# Nanobody design against a phosphopantetheine-binding protein

The target was a phosphopantetheine-binding protein from Pseudomonadota.

Target sequence: MNETVLLRCIGKTAPYISSFSLDDRFVDLDFDSLRFIQLIVQLEHALGVEFDDEKLNPTSFERIGDLLAYLETLTPSAASAPEKNSLGQDQ

Starting nanobody, numbered sequentially along the chain: QVQLVESGGGLVQSGDSLRLSCTASGRSGSMEDTGWYRQAPGKRRELVADILSNGIKIYADSVKGRFTISRDNTKDTVYLQMNSLKPEDTAVYYCNAEMEGEEDDYWGKGTQVTVSS

Predicted starting complex, target first:
């Protein structure tokens, strides 16, 4: 699920944050340009996608949830989560 | 193989508290990123809380301030303390964990939490 991947990548990229949620704004979490690029690289790797060049800036997304919505346009999680998806999969 | 086992669910009244536990078995002390998800009837499974291997905690907005996730690495156990429960918290709660050295995650079978008004 893109949400799980996103949130875990954020926590690993910004270890100074003790807790956060989708409604948090990147500016309130002190994401600078370098940290945001590091996040994008981790997401591109984890999800197998490439961001558009104009989206490589923290000002492109106000809240964490806005970034999630963009990721859904790049790799719709519904296709990766049929009835038991990566979050509910049984082997 | 690794098995995730949830416990601590039950039927309670609005305002009550419950504590859920998720334990890994079958491998020694290697739960990394671990979290709780829930699914109410007719709804999609949603994140409740997640605790990363570096200790960062992530919460859904709907539970922030009421629920607390914590970890005991010596027991390979993750807890979810649920305070001030509401009927809308009624769901099956699932544990999800990434195990050390593995890219895929594991799911538990779930534990029912029912909050009556």
């Amino acid at each position: 699920m893109n949400e799980t991947v996103l949130l875990r990548c954020i926590g690993k990229t910004a270890p100074y944050i003790s807790s956060f949620s989708l409604d948090d704004r990147f500016v309130d979490l002190d994401f600078d340009s370098l940290r945001f690029i590091q996040l994008i690289v981790q997401l591109e790797h984890a999800l197998g996608v490439e961001f558009d060049d104009e989206k490589l800036n923290p000002t492109s997304f106000e809240r964490i949830g806005d970034l999630l919505a963009y990721l859904e346009t790049l790799t719709p999680s519904a296709a990766s989560a049929p009835e038991k998806n990566s979050l509910g999969q049984d082997q | 193989q690794v098995q995730l086992v949830e416990s601590g669910g039950g039927l309670v009244q609005s305002g009550d508290s419950l504590r859920l536990s998720c334990t890994a078995s079958g491998r020694s002390g290697s739960m990394e990123d671990t979290g709780w998800y829930r699914q109410a009837p007719g709804k999609r499974r949603e994140l409740v809380a997640d605790i990363l291997s570096n200790g960062i905690k992530i919460y859904a907005d709907s539970v922030k301030g009421r629920f607390t996730i914590s970890r005991d690495n010596t027991k390979d156990t993750v807890y979810l303390q649920m305070n001030s429960l509401k009927p809308e918290d009624t769901a099956v709660y699932y544990c999800n964990a990434e195990m050390e050295g593995e890219e895929d995650d594991y799911w538990g079978k779930g534990t029912q939490v029912t909050v009556s008004s």

All structures and effects described here were computed, and none was measured by experiment.

## Round 1: position 58

The starting nanobody served as the template, the best design so far against which each variant was compared. The first substitution put phenylalanine in place of Ile58, a CDR2 residue that rested against target Leu7 and Phe20.

The variant was a poorer predicted binder, and the template was kept. Its position on the target could not be modelled reliably, so no contacts were available to explain the result. An aromatic ring generally suits such hydrophobic neighbours, but it also needs room and a suitable angle.

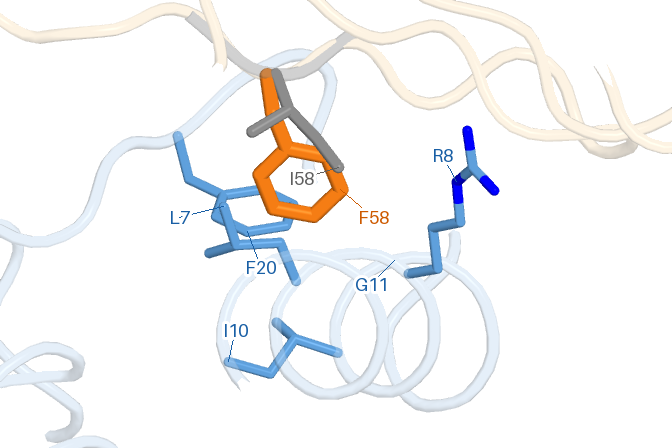
Phenylalanine (orange) in place of Ile58 (gray), with the variant laid onto the earlier design's pose, near target Leu7, Arg8, Ile10, Gly11 and Phe20 (blue). These views use one predicted model apiece and draw its polar contacts as dashes; the discussion ignores those that don't recur across predictions.

## Round 2: position 105

Asparagine was tried in place of Asp105, a CDR3 residue with no lasting contact with the target.

The substitution was predicted to be harmless but brought no gain, and it was not adopted. The nanobody shifted, Asn105 grazed target Arg8, and framework Leu47 came against target Leu7. The charge at this peripheral position probably mattered little.

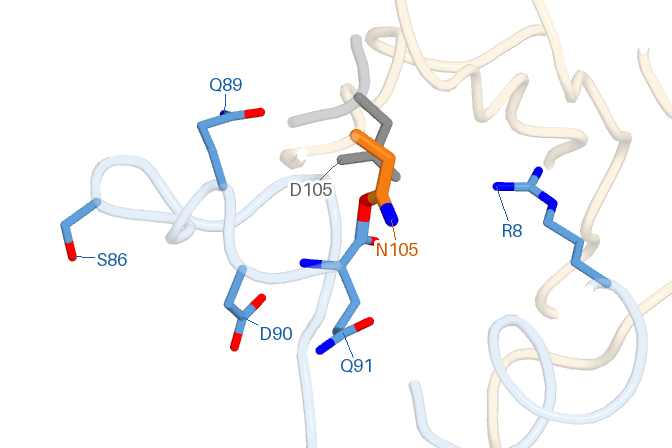
Asparagine in place of Asp105, with target Arg8, Ser86, Gln89, Asp90 and Gln91.

## Round 3: positions 50 and 96

This round combined leucine in place of Asp50 in CDR2 with lysine in place of Asn96 in CDR3. Both old residues engaged target Arg8, the aspartate through packing and a salt bridge and the asparagine through a hydrogen bond.

Predicted binding was weaker, so neither substitution was kept. No dependable model of the complex emerged. Removing a negative charge while adding a positive one beside an arginine may have caused repulsion, although the two effects could not be separated.

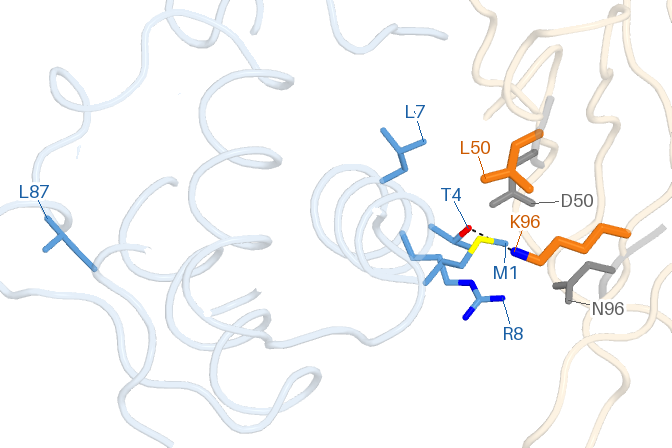
Leucine in place of Asp50 and lysine in place of Asn96, with target Met1, Thr4, Leu7, Arg8 and Leu87.

## Round 4: positions 35 and 52

The variant carried methionine in place of Gly35 in CDR1 and phenylalanine in place of Leu52 in CDR2. The glycine had only brushed target Arg8, whereas the leucine lay against Arg8 and Gly11 on the target helix.

By the score, the pair was inferior to the template and was dropped. The variant's placement was uncertain. Both substitutions added bulk close to the helix, so crowding by either one was a plausible cause.

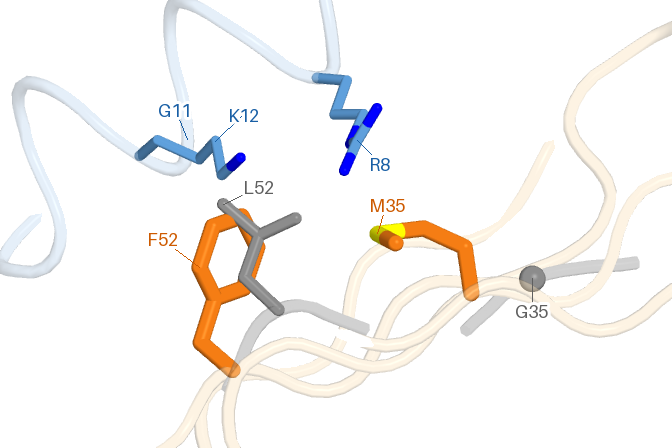
Methionine in place of Gly35 and phenylalanine in place of Leu52, with target Arg8, Gly11 and Lys12.

## Round 5: positions 50 and 58

Two CDR2 side chains were reduced together, with glycine in place of Asp50 and valine in place of Ile58. The aspartate had paired with target Arg8, and the isoleucine had covered target Leu7 and Phe20.

The predicted effect was negative, and the template stood. The modelling did not settle on a trustworthy arrangement. Glycine offers no side chain and valine has less reach than isoleucine, so the pair may have left this part of the interface underfilled.

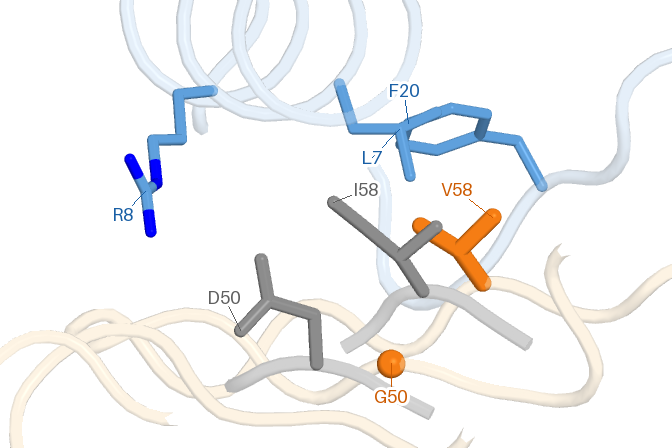
Glycine in place of Asp50 and valine in place of Ile58, with target Leu7, Arg8 and Phe20.

## Round 6: position 98

Arginine was introduced in place of Glu98, reversing the charge of a CDR3 residue that formed a salt bridge with target Arg8.

The variant was about level with the template by the score and was not carried forward. Facing one arginine with another would ordinarily be costly, which suggests that this bridge was dispensable. However, the variant could not be placed with confidence, so that reading remained tentative.

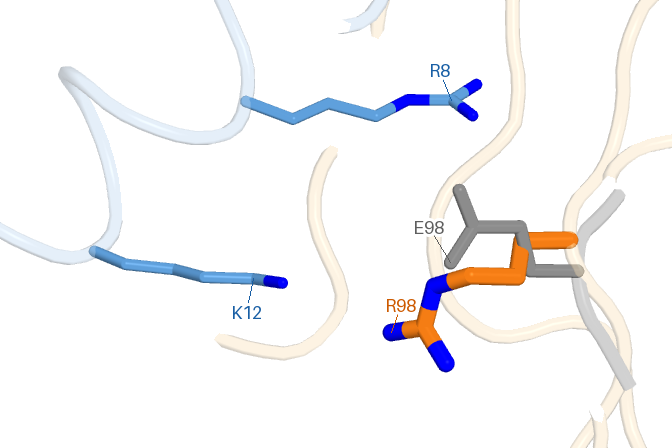
Arginine in place of Glu98, with target Arg8 and Lys12.

## Round 7: positions 34 and 58

This round paired glutamate in place of Thr34 in CDR1 with tryptophan in place of Ile58. The threonine had made only glancing contact with target Arg8, while the isoleucine sat against target Leu7 and Phe20.

The combination was predicted to be harmful and was discarded. Again the binding geometry was unresolved. The large indole ring may have fitted poorly, or the new charge may have disturbed the nanobody itself, and neither was tested alone.

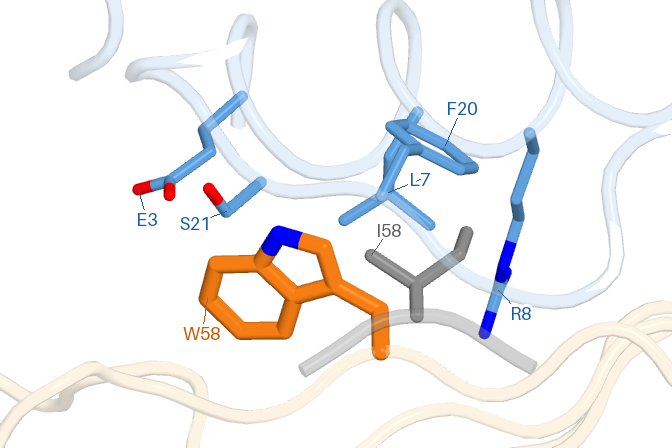
Tryptophan in place of Ile58, with target Glu3, Leu7, Arg8, Phe20 and Ser21.

## Round 8: position 56

The substitution was valine in place of Ile56. This CDR2 residue nestled among target Gly11, Pro15, Ile17 and Phe20, where the helix gave way to a loop.

Predicted binding was stronger, and the variant became the template. Val56 kept Gly11, Pro15 and Phe20 but no longer reached Ile17. In the framework, Asp61 gained a hydrogen bond to the backbone of target Asp23, and Lys64 gained one to target Ser21. Trimming a methyl group preserved the branched, hydrophobic character and may have let the nanobody sit more comfortably along the loop.

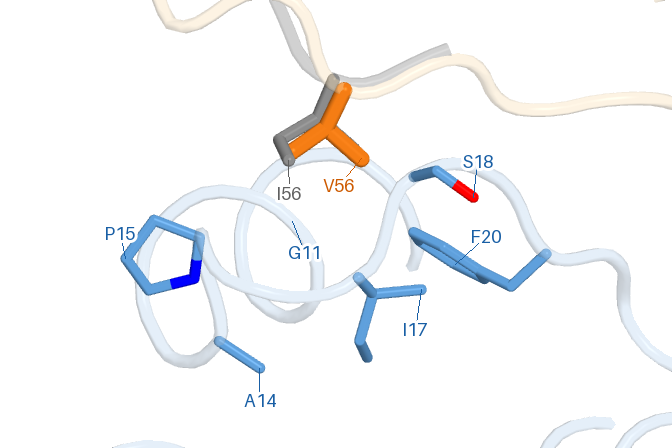
Valine in place of Ile56, with target Gly11, Ala14, Pro15, Ile17, Ser18 and Phe20.

## Round 9: positions 29 and 50

Alanine in place of Gly29 was combined with isoleucine in place of Asp50. The CDR1 glycine had no regular target partner, and the aspartate still held its salt bridge with target Arg8.

The result was a better predicted binder, and both substitutions entered the template. Ala29 stayed clear of the target. Ile50 leaned on Arg8, which now formed a salt bridge with nanobody Asp33. Nanobody Asn96 lost its hydrogen bond to Arg8, and Tyr37 lost its packing against target Thr4.

Asp33 may have compensated for the missing charge, while alanine may have stiffened CDR1. The gain could not be assigned to either substitution.

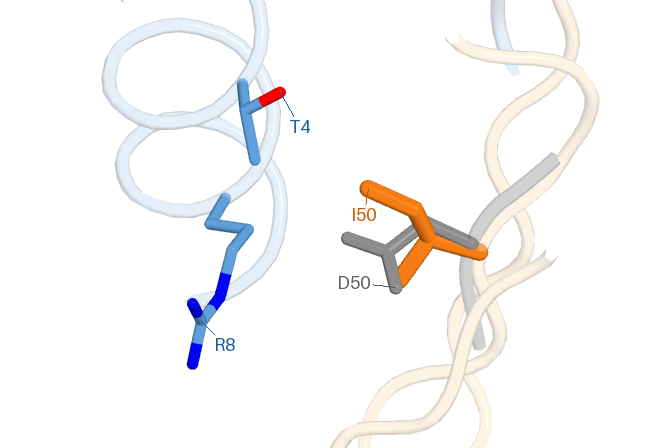
Isoleucine in place of Asp50, with target Thr4 and Arg8.

## Round 10: position 52

Tyrosine was tested in place of Leu52, which lay across target Arg8 and Gly11.

This variant was far inferior by the score, and leucine stayed. No reliable complex was obtained. A glycine in a helix lets a partner approach closely, and a long, rigid ring probably could not fit where leucine did. That reading also agreed with round 4, which included phenylalanine here.

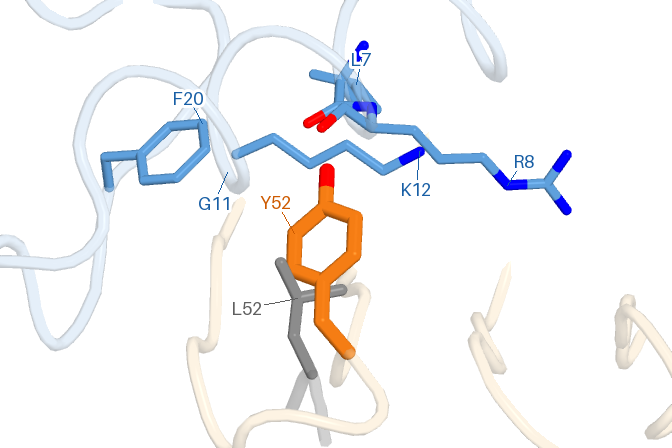
Tyrosine in place of Leu52, with target Leu7, Arg8, Gly11, Lys12 and Phe20.

## Round 11: position 58

Phenylalanine was tried again in place of Ile58, now in a template containing Ala29, Ile50 and Val56. The isoleucine still contacted target Leu7 and Phe20.

The predicted effect was strongly positive, and this variant took over as the template. Phe58 retained both contacts and extended to target Ser21 and Leu22. Nanobody Val56 reached target Ile17, and Tyr59 gained a backbone hydrogen bond to Ser21. Nanobody Asp61 and Lys64 lost their hydrogen bonds to Ser21, and Asp33 lost its salt bridge with target Lys12.

Broader hydrophobic packing apparently outweighed those polar losses. Because the same substitution had been predicted to be harmful in round 1, its value seemed to depend on its surroundings. The smaller Val56 may have made room for the ring, but that was not isolated from the other differences.

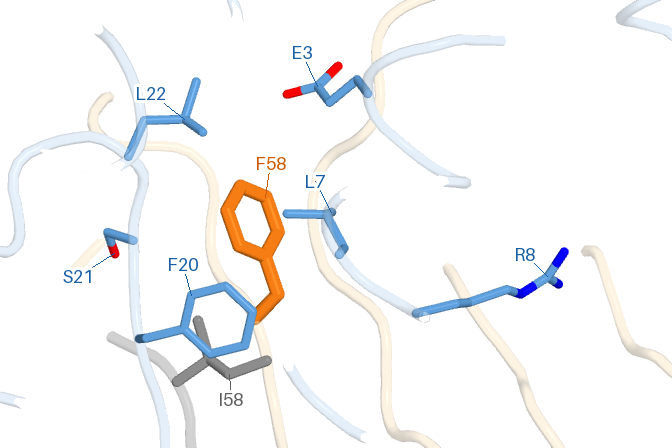
Phenylalanine in place of Ile58, with target Glu3, Leu7, Arg8, Phe20, Ser21 and Leu22.

## Round 12: position 57

The variant had arginine in place of Lys57. This CDR2 lysine touched target Ser19 and formed main-chain hydrogen bonds with the backbone of target Ser18 and Phe20.

Predicted binding was essentially unchanged, so lysine was retained. Arg57 made the same contacts. The hydrogen bonds did not involve the side chain, which probably explained why another long, basic residue served equally well.

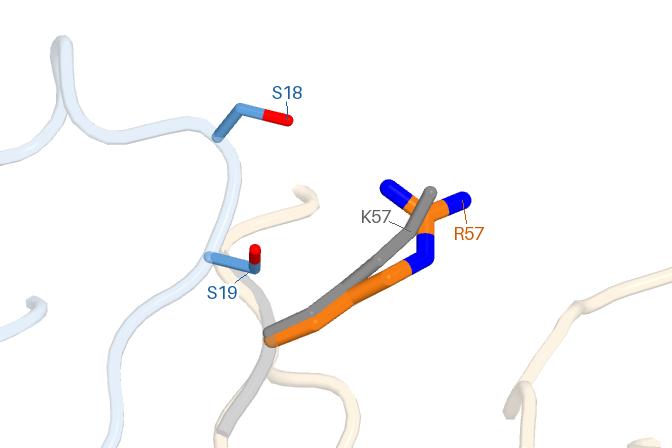
Arginine in place of Lys57, with target Ser18 and Ser19.

## Round 13: position 58

Leucine was put in place of Phe58, whose ring spanned target Leu7, Phe20, Ser21 and Leu22.

The variant was a much poorer predicted binder and was set aside. The nanobody moved, and Leu58 held only Phe20. Nanobody Tyr59 lost its contact with target Ser19 and its backbone hydrogen bond to Ser21, and Asp61 lost its bond to the backbone of target Asp23. Hydrophobicity alone appeared insufficient in this template, where the broad, flat ring probably also kept neighbouring residues aligned.

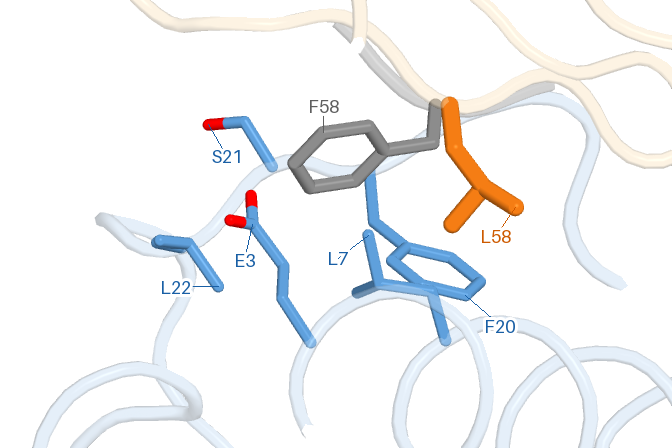
Leucine in place of Phe58, with target Glu3, Leu7, Phe20, Ser21 and Leu22.

## Round 14: positions 34 and 58

This round joined valine in place of Thr34 with isoleucine in place of Phe58. The threonine had no persistent target contact, while the phenylalanine bridged target Leu7 and the loop from Phe20 to Leu22.

Predicted binding was much weaker, and the template was left as it was. Val34 did not engage the target, and Ile58 reached only Leu7 and Phe20. The polar contacts lost in round 11 returned, while Val56 released target Ile17 and Tyr59 lost its backbone bond to target Ser21. Since this mirrored round 11, removal of the ring was the likely main cause, though Val34 may have contributed.

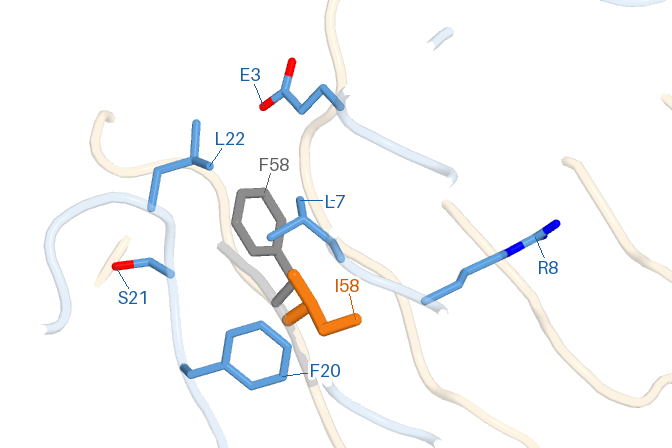
Isoleucine in place of Phe58, with target Glu3, Leu7, Arg8, Phe20, Ser21 and Leu22.

## Round 15: positions 28 and 50

The substitutions were aspartate in place of Ser28 and aspartate in place of Ile50. The CDR1 serine made no consistent target contact, and in this template the isoleucine only skimmed target Leu7 and Arg8.

The pair was predicted to be helpful, and both were carried forward. Asp28 remained away from the target. Asp50 restored its salt bridge with Arg8 and, along with nanobody Leu47, pressed against Leu7. Nanobody Asp33 gave up its bridge to Arg8, and Lys64 lost one to target Asp23.

A charge pair may have been worth more than a loosely seated isoleucine. Still, position 50 had moved in opposite directions in rounds 9 and 15, each time with a CDR1 substitution and each time with a predicted gain, so its own preference remained unsettled.

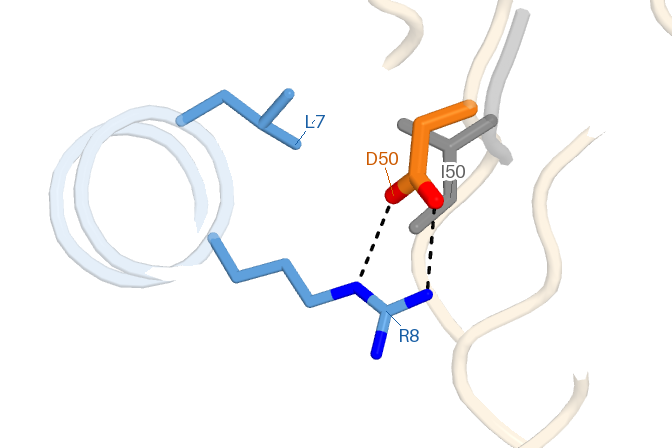
Aspartate in place of Ile50, with target Leu7 and Arg8.

## Round 16: position 59

Aspartate was tried in place of Tyr59. This CDR2 tyrosine rested on target Ser19 and made backbone hydrogen bonds to target Phe20 and Ser21.

The predicted effect was strongly negative, and tyrosine was kept. Asp59 preserved only the main-chain bond to Phe20. The ring had probably steadied this stretch against the target loop, and a short acidic side chain may also have been unwelcome near target Asp23.

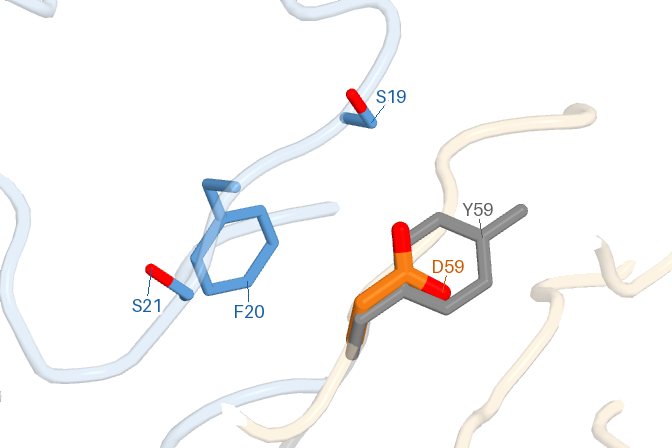
Aspartate in place of Tyr59, with target Ser19, Phe20 and Ser21.

## The final design

The best design overall came from round 15. It was far superior to the start by the score, and its interface was predicted with confidence. It differed from the start at Asp28, Ala29, Val56 and Phe58, with position 50 back at its original aspartate.

Final sequence: QVQLVESGGGLVQSGDSLRLSCTASGRDASMEDTGWYRQAPGKRRELVADILSNGVKFYADSVKGRFTISRDNTKDTVYLQMNSLKPEDTAVYYCNAEMEGEEDDYWGKGTQVTVSS

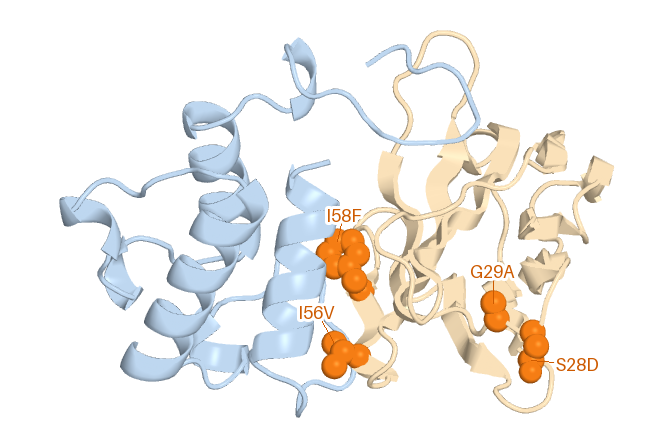
The final complex, with the target in pale blue, the nanobody in pale orange and the side chains that differ from the start as orange spheres.

## What this target wants from a binder

The predictions favored a CDR2 that covered the hydrophobic surface around target Leu7 and Phe20 and paired its backbone with target Ser18 to Ser21. Phenylalanine at nanobody position 58 gave the largest predicted gain, but only in a template that already held Ala29, Ile50 and Val56. Position 56 favored compact valine beside target Gly11 and Pro15. Position 59 favored tyrosine over aspartate, while position 57 worked mainly through its backbone and accepted lysine or arginine.

Along the target helix, the predictions favored leucine at nanobody position 52 and acidic partners for target Arg8 and Lys12. Nanobody Asp33, Asp50 and Glu98 supplied these in the final model, although no single salt bridge proved essential.

The predictions argued against aromatic bulk at position 52 and against giving up the rings at positions 58 and 59 once they were seated. Added bulk at position 35, lysine at 96 and tryptophan at 58 also warranted caution, though each was tested only alongside another substitution.